Engineer: The target is an acetyltransferase from Lactococcus fujiensis, possibly a single domain of it: MKKIFNVITKIKKNRIKKRFGRTGDNFDIATDIALIGGQYISVGNNFLCGARSTIGAWDTYASQKYTPEILIGDNVRINSDLYITAINRITIGNNVLLGRNILITDNSHGSGTEQDFQVAPSLRKLCSKGEVHIEDNVWIGNNAVVLPNVTIGESSIIGANSVVTKNIPPKSVAVGNPAHIVVK

The starting nanobody, numbered sequentially along the chain, is: QVQLVESGGGLVQAGDSLRLSCAASGRTLFIRSMAWFRQAPGKEREFVAAITLRDGTTYYADSVRGRFTISKDNAKNTVNLRMNSLKSEDTAIYYCAAIPVKNRGPPDDEGNYAYWGQGTQVTVSS

Predicted structure:
Amino acid sequence: MKKIFNVITKIKKNRIKKRFGRTGDNFDIATDIALIGGQYISVGNNFLCGARSTIGAWDTYASQKYTPEILIGDNVRINSDLYITAINRITIGNNVLLGRNILITDNSHGSGTEQDFQVAPSLRKLCSKGEVHIEDNVWIGNNAVVLPNVTIGESSIIGANSVVTKNIPPKSVAVGNPAHIVVK
Amino acid sequence: QVQLVESGGGLVQAGDSLRLSCAASGRTLFIRSMAWFRQAPGKEREFVAAITLRDGTTYYADSVRGRFTISKDNAKNTVNLRMNSLKSEDTAIYYCAAIPVKNRGPPDDEGNYAYWGQGTQVTVSS
Repeated sequence: MKKIFNVITKIKKNRIKKRFGRTGDNFDIATDIALIGGQYISVGNNFLCGARSTIGAWDTYASQKYTPEILIGDNVRINSDLYITAINRITIGNNVLLGRNILITDNSHGSGTEQDFQVAPSLRKLCSKGEVHIEDNVWIGNNAVVLPNVTIGESSIIGANSVVTKNIPPKSVAVGNPAHIVVK
Repeated sequence: QVQLVESGGGLVQAGDSLRLSCAASGRTLFIRSMAWFRQAPGKEREFVAAITLRDGTTYYADSVRGRFTISKDNAKNTVNLRMNSLKSEDTAIYYCAAIPVKNRGPPDDEGNYAYWGQGTQVTVSS
């Protein structure tokens, strides 16, 4: 029984890997992830993604079409419970560490217009205020949220439970909801 | 992170055609757009043409529109500039340049380009 489970797990991981548009060397991913639009998702070398994560690049929602892209560099490690969704573009650079239970999105259900208020949220089209870019060497703590139209500069740190609503400069520490830069 | 190397420059006569190539290496998946700029002696560097790599949208300066064609070859990580009906006014050093994905600015603005090649000379004689 143990040998059969190990072989099955290896087969499942390889099947998931093949659903990505591009993968590098030493790809490792939990078998219980949800993958949407894998053909639009590229990862570099030494990618590690833990359990219960959702990685979604949506080319269709509510009768609307999108050209999504998720680009991930080398040496990216994701602990668990990531929720990342794109209809536009999300990039993650090299040597990025994501803690547990992080939300990263470039989109929302509607844009808060009067017309949207007359439609149930699940029936609203997805809108993107802008791309999300997480630069090299960034560390994002547990339970953080990264909202649309945000760039997190190289080597920055996002504190646990933070909600990033605006760009974060390089080599900065940001905390809180909404996230703000801690004075050095 | 990204290196750009131009090739294909040379001396030609007015009316001739020439093809420039720019080979990109390094973190090429993280490039939004690639472009050609040129600088004639005693003049400021000017935009020539650009191409957005995700959707293939092209942009041209008015001075080259209809004569020059920019294209991409994703398999070779190259961008090409086909220059037809060359004029003496096209004599310049031609630079390949690239905009990183994080930069959302317009492709005809030199300030948005983080990566530059060394340039290749094009000389058009009468």

Analyst: All structures and binding changes here are computed, not measured, and reflect how a model rates each variant's interface.

Engineer: Would F30M in the binder's CDR1 be a predicted gain or loss for binding?

Analyst: A large loss. F30 rests against the target's L71, G73, T91 and I92, whereas with methionine the model cannot place the binder reliably. A flexible chain probably covers this patch less well than a broad, rigid ring.

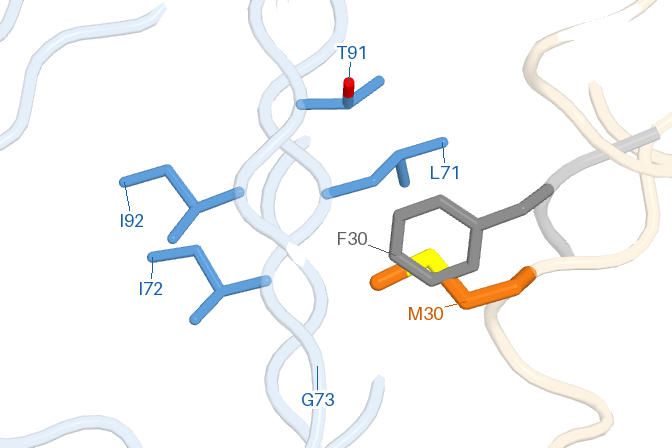
F30M beside target L71, G73, T91 and I92, with the old side chain gray, the new one orange and target residues blue. In every panel, a dashed line is a polar contact in that particular model; some don't hold up in repeat predictions, and the text doesn't count them.

Engineer: Is L29E, also in CDR1, likely to gain or lose affinity?

Analyst: Likely to gain, and it becomes the best design so far. L29 lay against target R22; glutamate hydrogen-bonds to S42 and touches L71, so a polar tip seems to suit this spot. Binder R27 trades its salt bridge with D136 for contacts with R22 and S42, while binder F30 loses touch with T91 and V101 with H133.

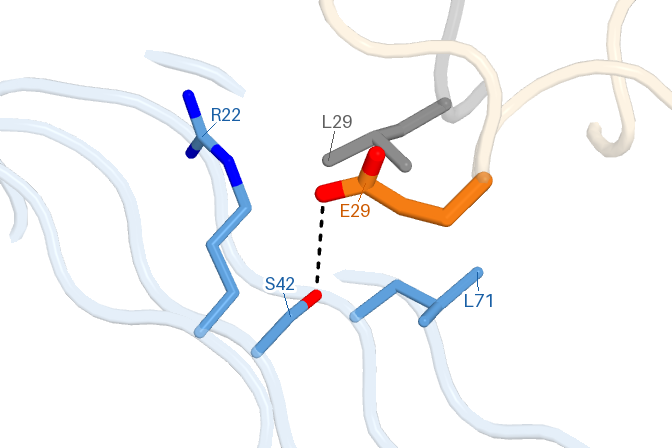
L29E with target R22, S42 and L71.

Engineer: Should R27G/R54L/R104K, spanning the three CDRs, be considered a gain-of-binding variant?

Analyst: No, predicted binding drops sharply, with no dependable docking. In the best design so far, R27 hydrogen-bonds to the target's S42 and I72 backbone. R54 bonds to N88 and the T67 backbone and pairs with E131, while R104 bonds to N149 and the E131 backbone. Glycine and leucine side chains cannot make such bonds, but the blame cannot be assigned to one substitution.

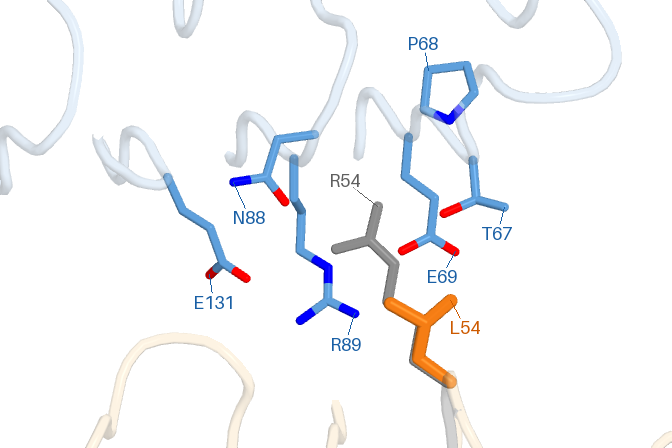
R54L laid onto the earlier design's pose, with target T67, E69, N88, R89 and E131.

Engineer: Would L53Q/R104Q, in CDR2 and CDR3, help or hurt?

Analyst: Neither, by prediction, so it is not kept. Binder position 53 has no lasting contact with either side chain. Q104 gives up arginine's hydrogen bonds and only grazes target E131 and H133, suggesting those bonds are dispensable. Binder R54 switches its salt bridge from E131 to E69 and releases the T67 backbone.

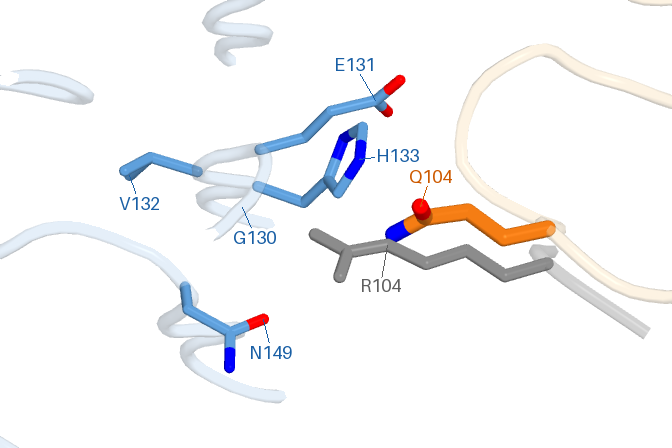
R104Q with target E131, H133 and N149.

Engineer: How is affinity likely to respond to R27G/V101L?

Analyst: It is likely to fall steeply, and no convincing complex forms. Glycine removes R27's contacts with target R22, S42 and I72, and may loosen CDR1. Leucine enlarges CDR3's V101, which sits against target R89. Either could be responsible.

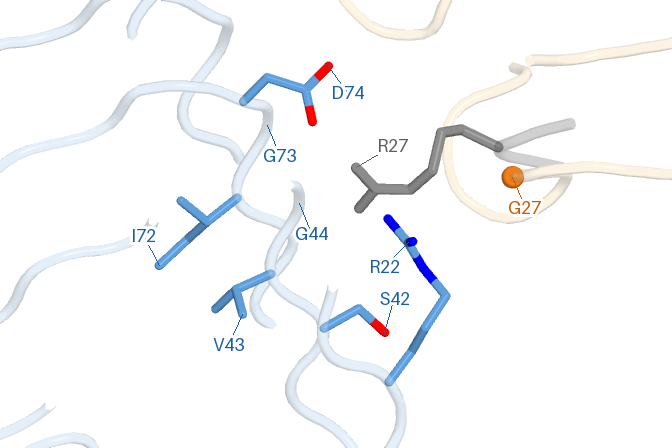
R27G with target R22, S42, I72 and D74.

Engineer: Does V101W by itself count as a gain-of-binding variant?

Analyst: No, it is a large predicted loss, and the binder's placement becomes uncertain. Valine's compact side chain leans on target R89. I infer that there is too little room there for an indole ring.

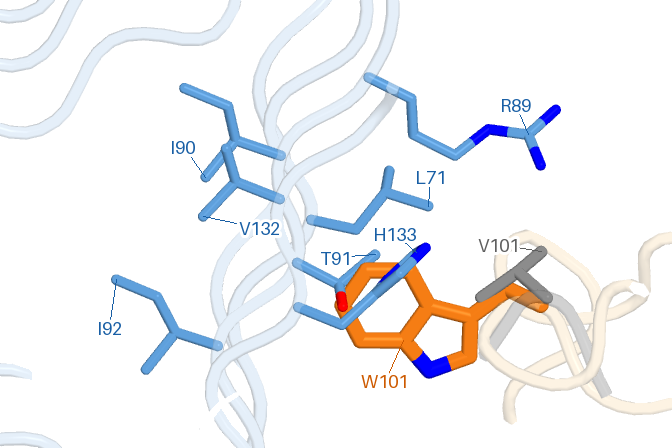
V101W laid onto the earlier design's pose, with target L71, R89, T91 and H133.

Engineer: Would F30W be a gain or a loss?

Analyst: Neither in the prediction, so phenylalanine stays. Tryptophan keeps the ring's contacts with target L71 and I72 and extends to G73 and T91. Meanwhile binder R27 leaves R22, S42 and I72 for a salt bridge with D74. The patch accepts a larger aromatic, though the changes may offset each other.

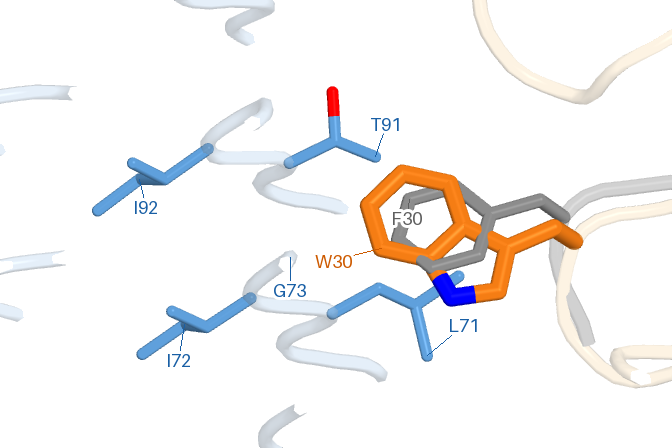
F30W with target L71, I72, G73 and T91.

Engineer: Is R104Q alone likely to gain or lose affinity?

Analyst: Likely neither, and the best design so far stands. The bonds to target N149 and the E131 backbone disappear, leaving glutamine just brushing E131 and H133. This design evidently does not need a positive charge there.

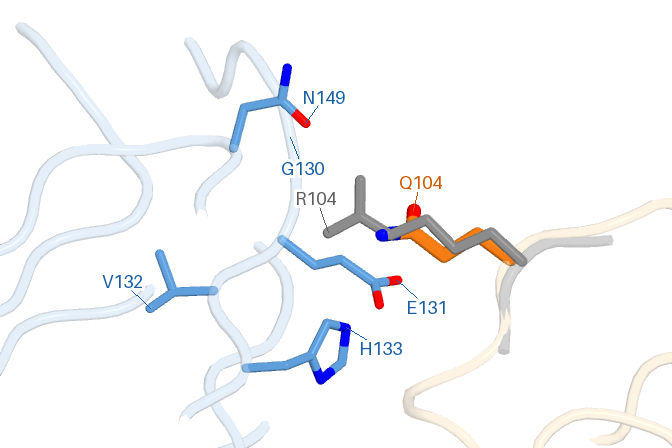
R104Q with target E131, H133 and N149.

Engineer: Should E29D/R32Y, both in CDR1, be considered a gain?

Analyst: No, it loses heavily in the model, which finds no trustworthy arrangement. Aspartate may be too short to reach target S42 and L71 as E29 does. Tyrosine relieves R32's closeness to the like-charged R89 but forfeits its salt bridge with E131. Their effects cannot be separated.

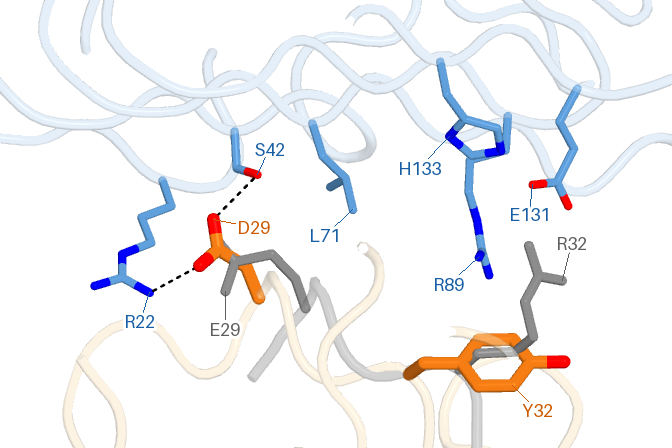
E29D/R32Y with target R22, S42, L71, R89 and E131.

Engineer: Which way would V101E/K102N/R104H, all in CDR3, move binding?

Analyst: Far downward, as predicted, leaving no reliable pose. Before, V101 lay against target R89, K102 against E135, and R104 against E131. Glutamate might seem a natural partner for R89, but together these substitutions make the loop more negative near two target glutamates, which may be unfavorable.

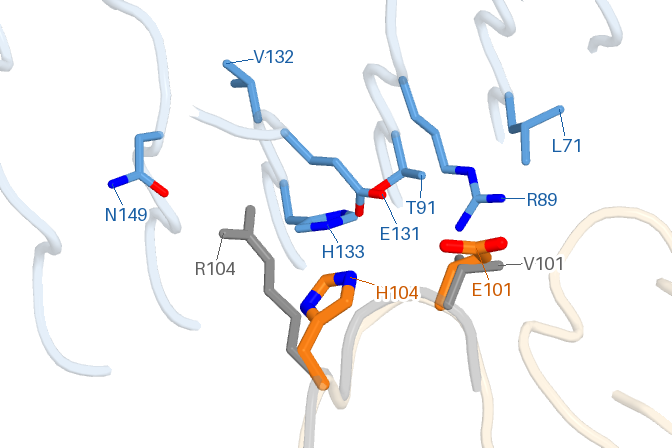
V101E and R104H laid onto the earlier design's pose, with target L71, R89, E131 and H133.

Engineer: Is F30Y/V101T likely to gain or lose affinity?

Analyst: Likely to lose a great deal; the model cannot settle on a binding position. Each substitution brings a hydroxyl to a nonpolar contact, F30's with target L71 and I72, and V101's with R89. Burying a hydroxyl without a partner is costly, which could apply at either site.

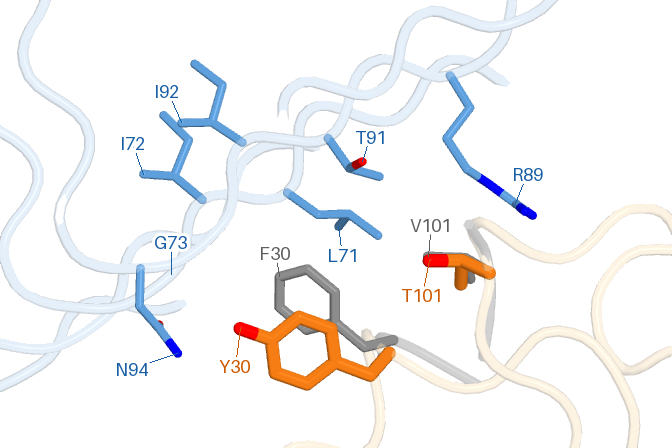
F30Y/V101T laid onto the earlier design's pose, with target L71, I72, R89 and T91.

Engineer: Is F30W/R54K/I99Q, with a substitution in each CDR, a gain-of-binding variant?

Analyst: Yes, it gains predicted binding and becomes the best design so far. W30 adds target T91 to its contacts with L71 and I72. K54 gives up arginine's bonds to N88 and E131, but hydrogen-bonds to T67's side chain as well as its backbone, and lies along E69 and R89. Position 99 has no steady contact before or after. Binder R27 again moves to D74, and R104 settles against H133. F30W alone was neutral, so the other substitutions or the combination probably matter.

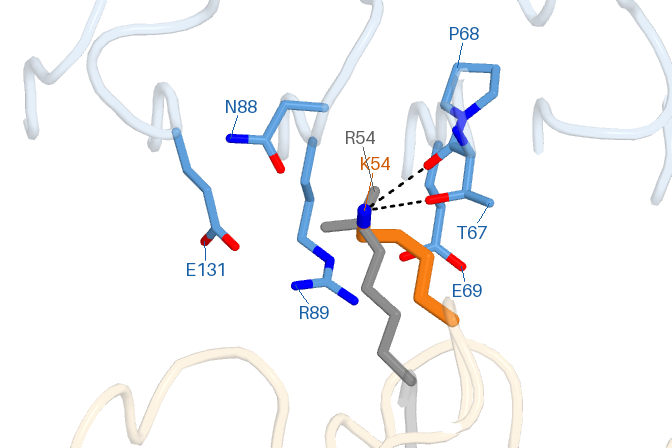
R54K with target T67, E69, N88, R89 and E131.

Engineer: Would R32N/V101L/R104K be a gain or a loss?

Analyst: A large predicted loss. N32 loses the salt bridge to target E131 and scarcely reaches R89. L101 still rests on R89, so leucine can fit. K104 abandons arginine's contact with H133 and its hydrogen bond to T151, ending up near R89's positive charge. Binder K54 also loses its packing on T67 and E69. The lost ion pair and new repulsion are plausible causes, neither tested alone.

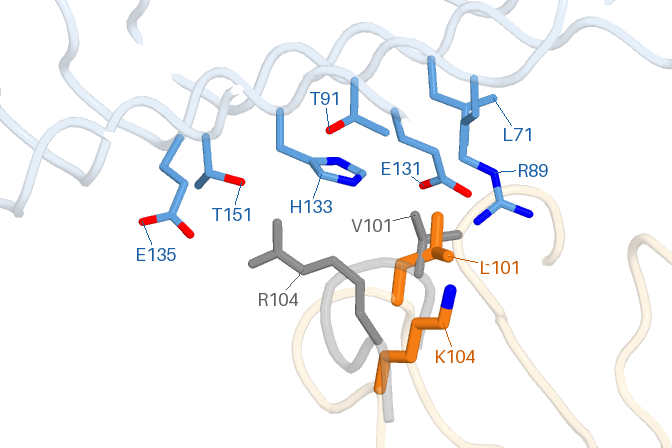
V101L and R104K with target L71, R89, E131, H133 and T151.

Engineer: What is K54A likely to do to affinity?

Analyst: It is likely to cut it severely, with no credible docking left. Alanine can neither hydrogen-bond to target T67 through its side chain nor stretch along E69 and R89. As a lone substitution, it suggests CDR2 depends on a long side chain with a hydrogen-bond donor here.

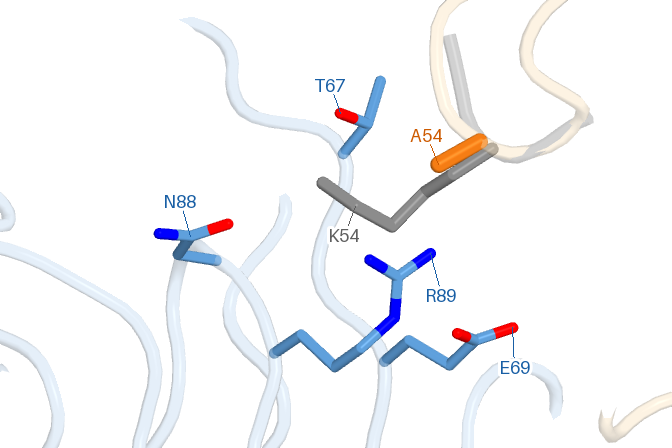
K54A laid onto the earlier design's pose, with target T67, E69, N88 and R89.

Engineer: Should T52Q/R104Q, in CDR2 and CDR3, be considered a gain?

Analyst: Yes, predicted binding improves, and both are kept. Q104 hydrogen-bonds to target H133, replacing arginine's packing there and its bond to T151. Position 52 stays without a steady contact, but binder D55 now touches T67 and W30 reaches G73. R104Q was neutral in an earlier design, so the gain may come from Q52 indirectly shaping CDR2 or from the changed surroundings.

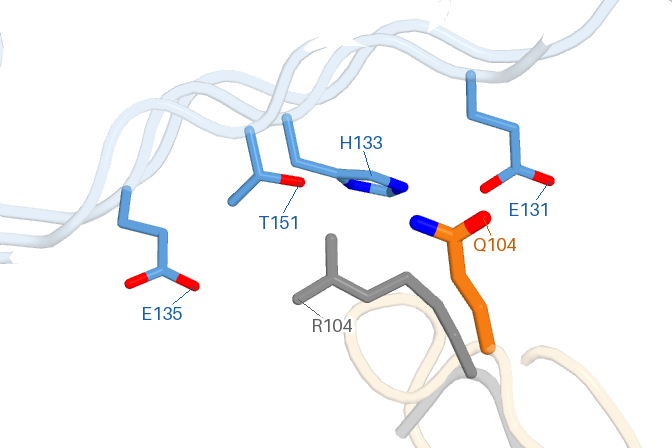
R104Q with target E131, H133 and T151.

Engineer: Which design is best overall?

Analyst: The one carrying L29E/F30W/T52Q/R54K/I99Q/R104Q, with a confidently modelled interface and far better predicted binding than the start: QVQLVESGGGLVQAGDSLRLSCAASGRTEWIRSMAWFRQAPGKEREFVAAIQLKDGTTYYADSVRGRFTISKDNAKNTVNLRMNSLKSEDTAIYYCAAQPVKNQGPPDDEGNYAYWGQGTQVTVSS

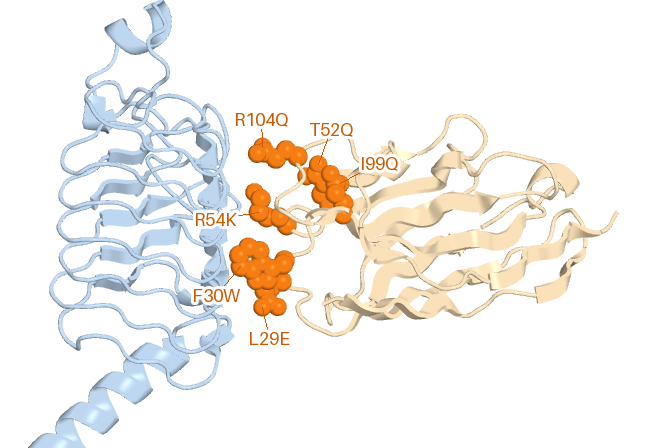
The final complex, with the target pale blue, the binder pale orange and side chains that differ from the start as orange spheres.

Engineer: What does this target want from a binder?

Analyst: The predictions favor an aromatic, tryptophan or phenylalanine, at binder position 30, over the target's L71, I72, G73 and T91. Around it they favor charged partners: E29, which ends up paired with target R22, R27 with D74, and R32 with E131, although those arginines were only changed alongside other residues. Position 54 suits a long donor such as lysine reaching T67, and 101 a compact nonpolar valine against L71 and R89. Position 104 needs no charge, and glutamine can bond to H133.

The clearest things to avoid are methionine at 30, alanine at 54 and tryptophan at 101. Glycine at 27, hydroxyls at 30 or 101, and lysine at 104 are also suspect, but their predicted losses came only in combinations.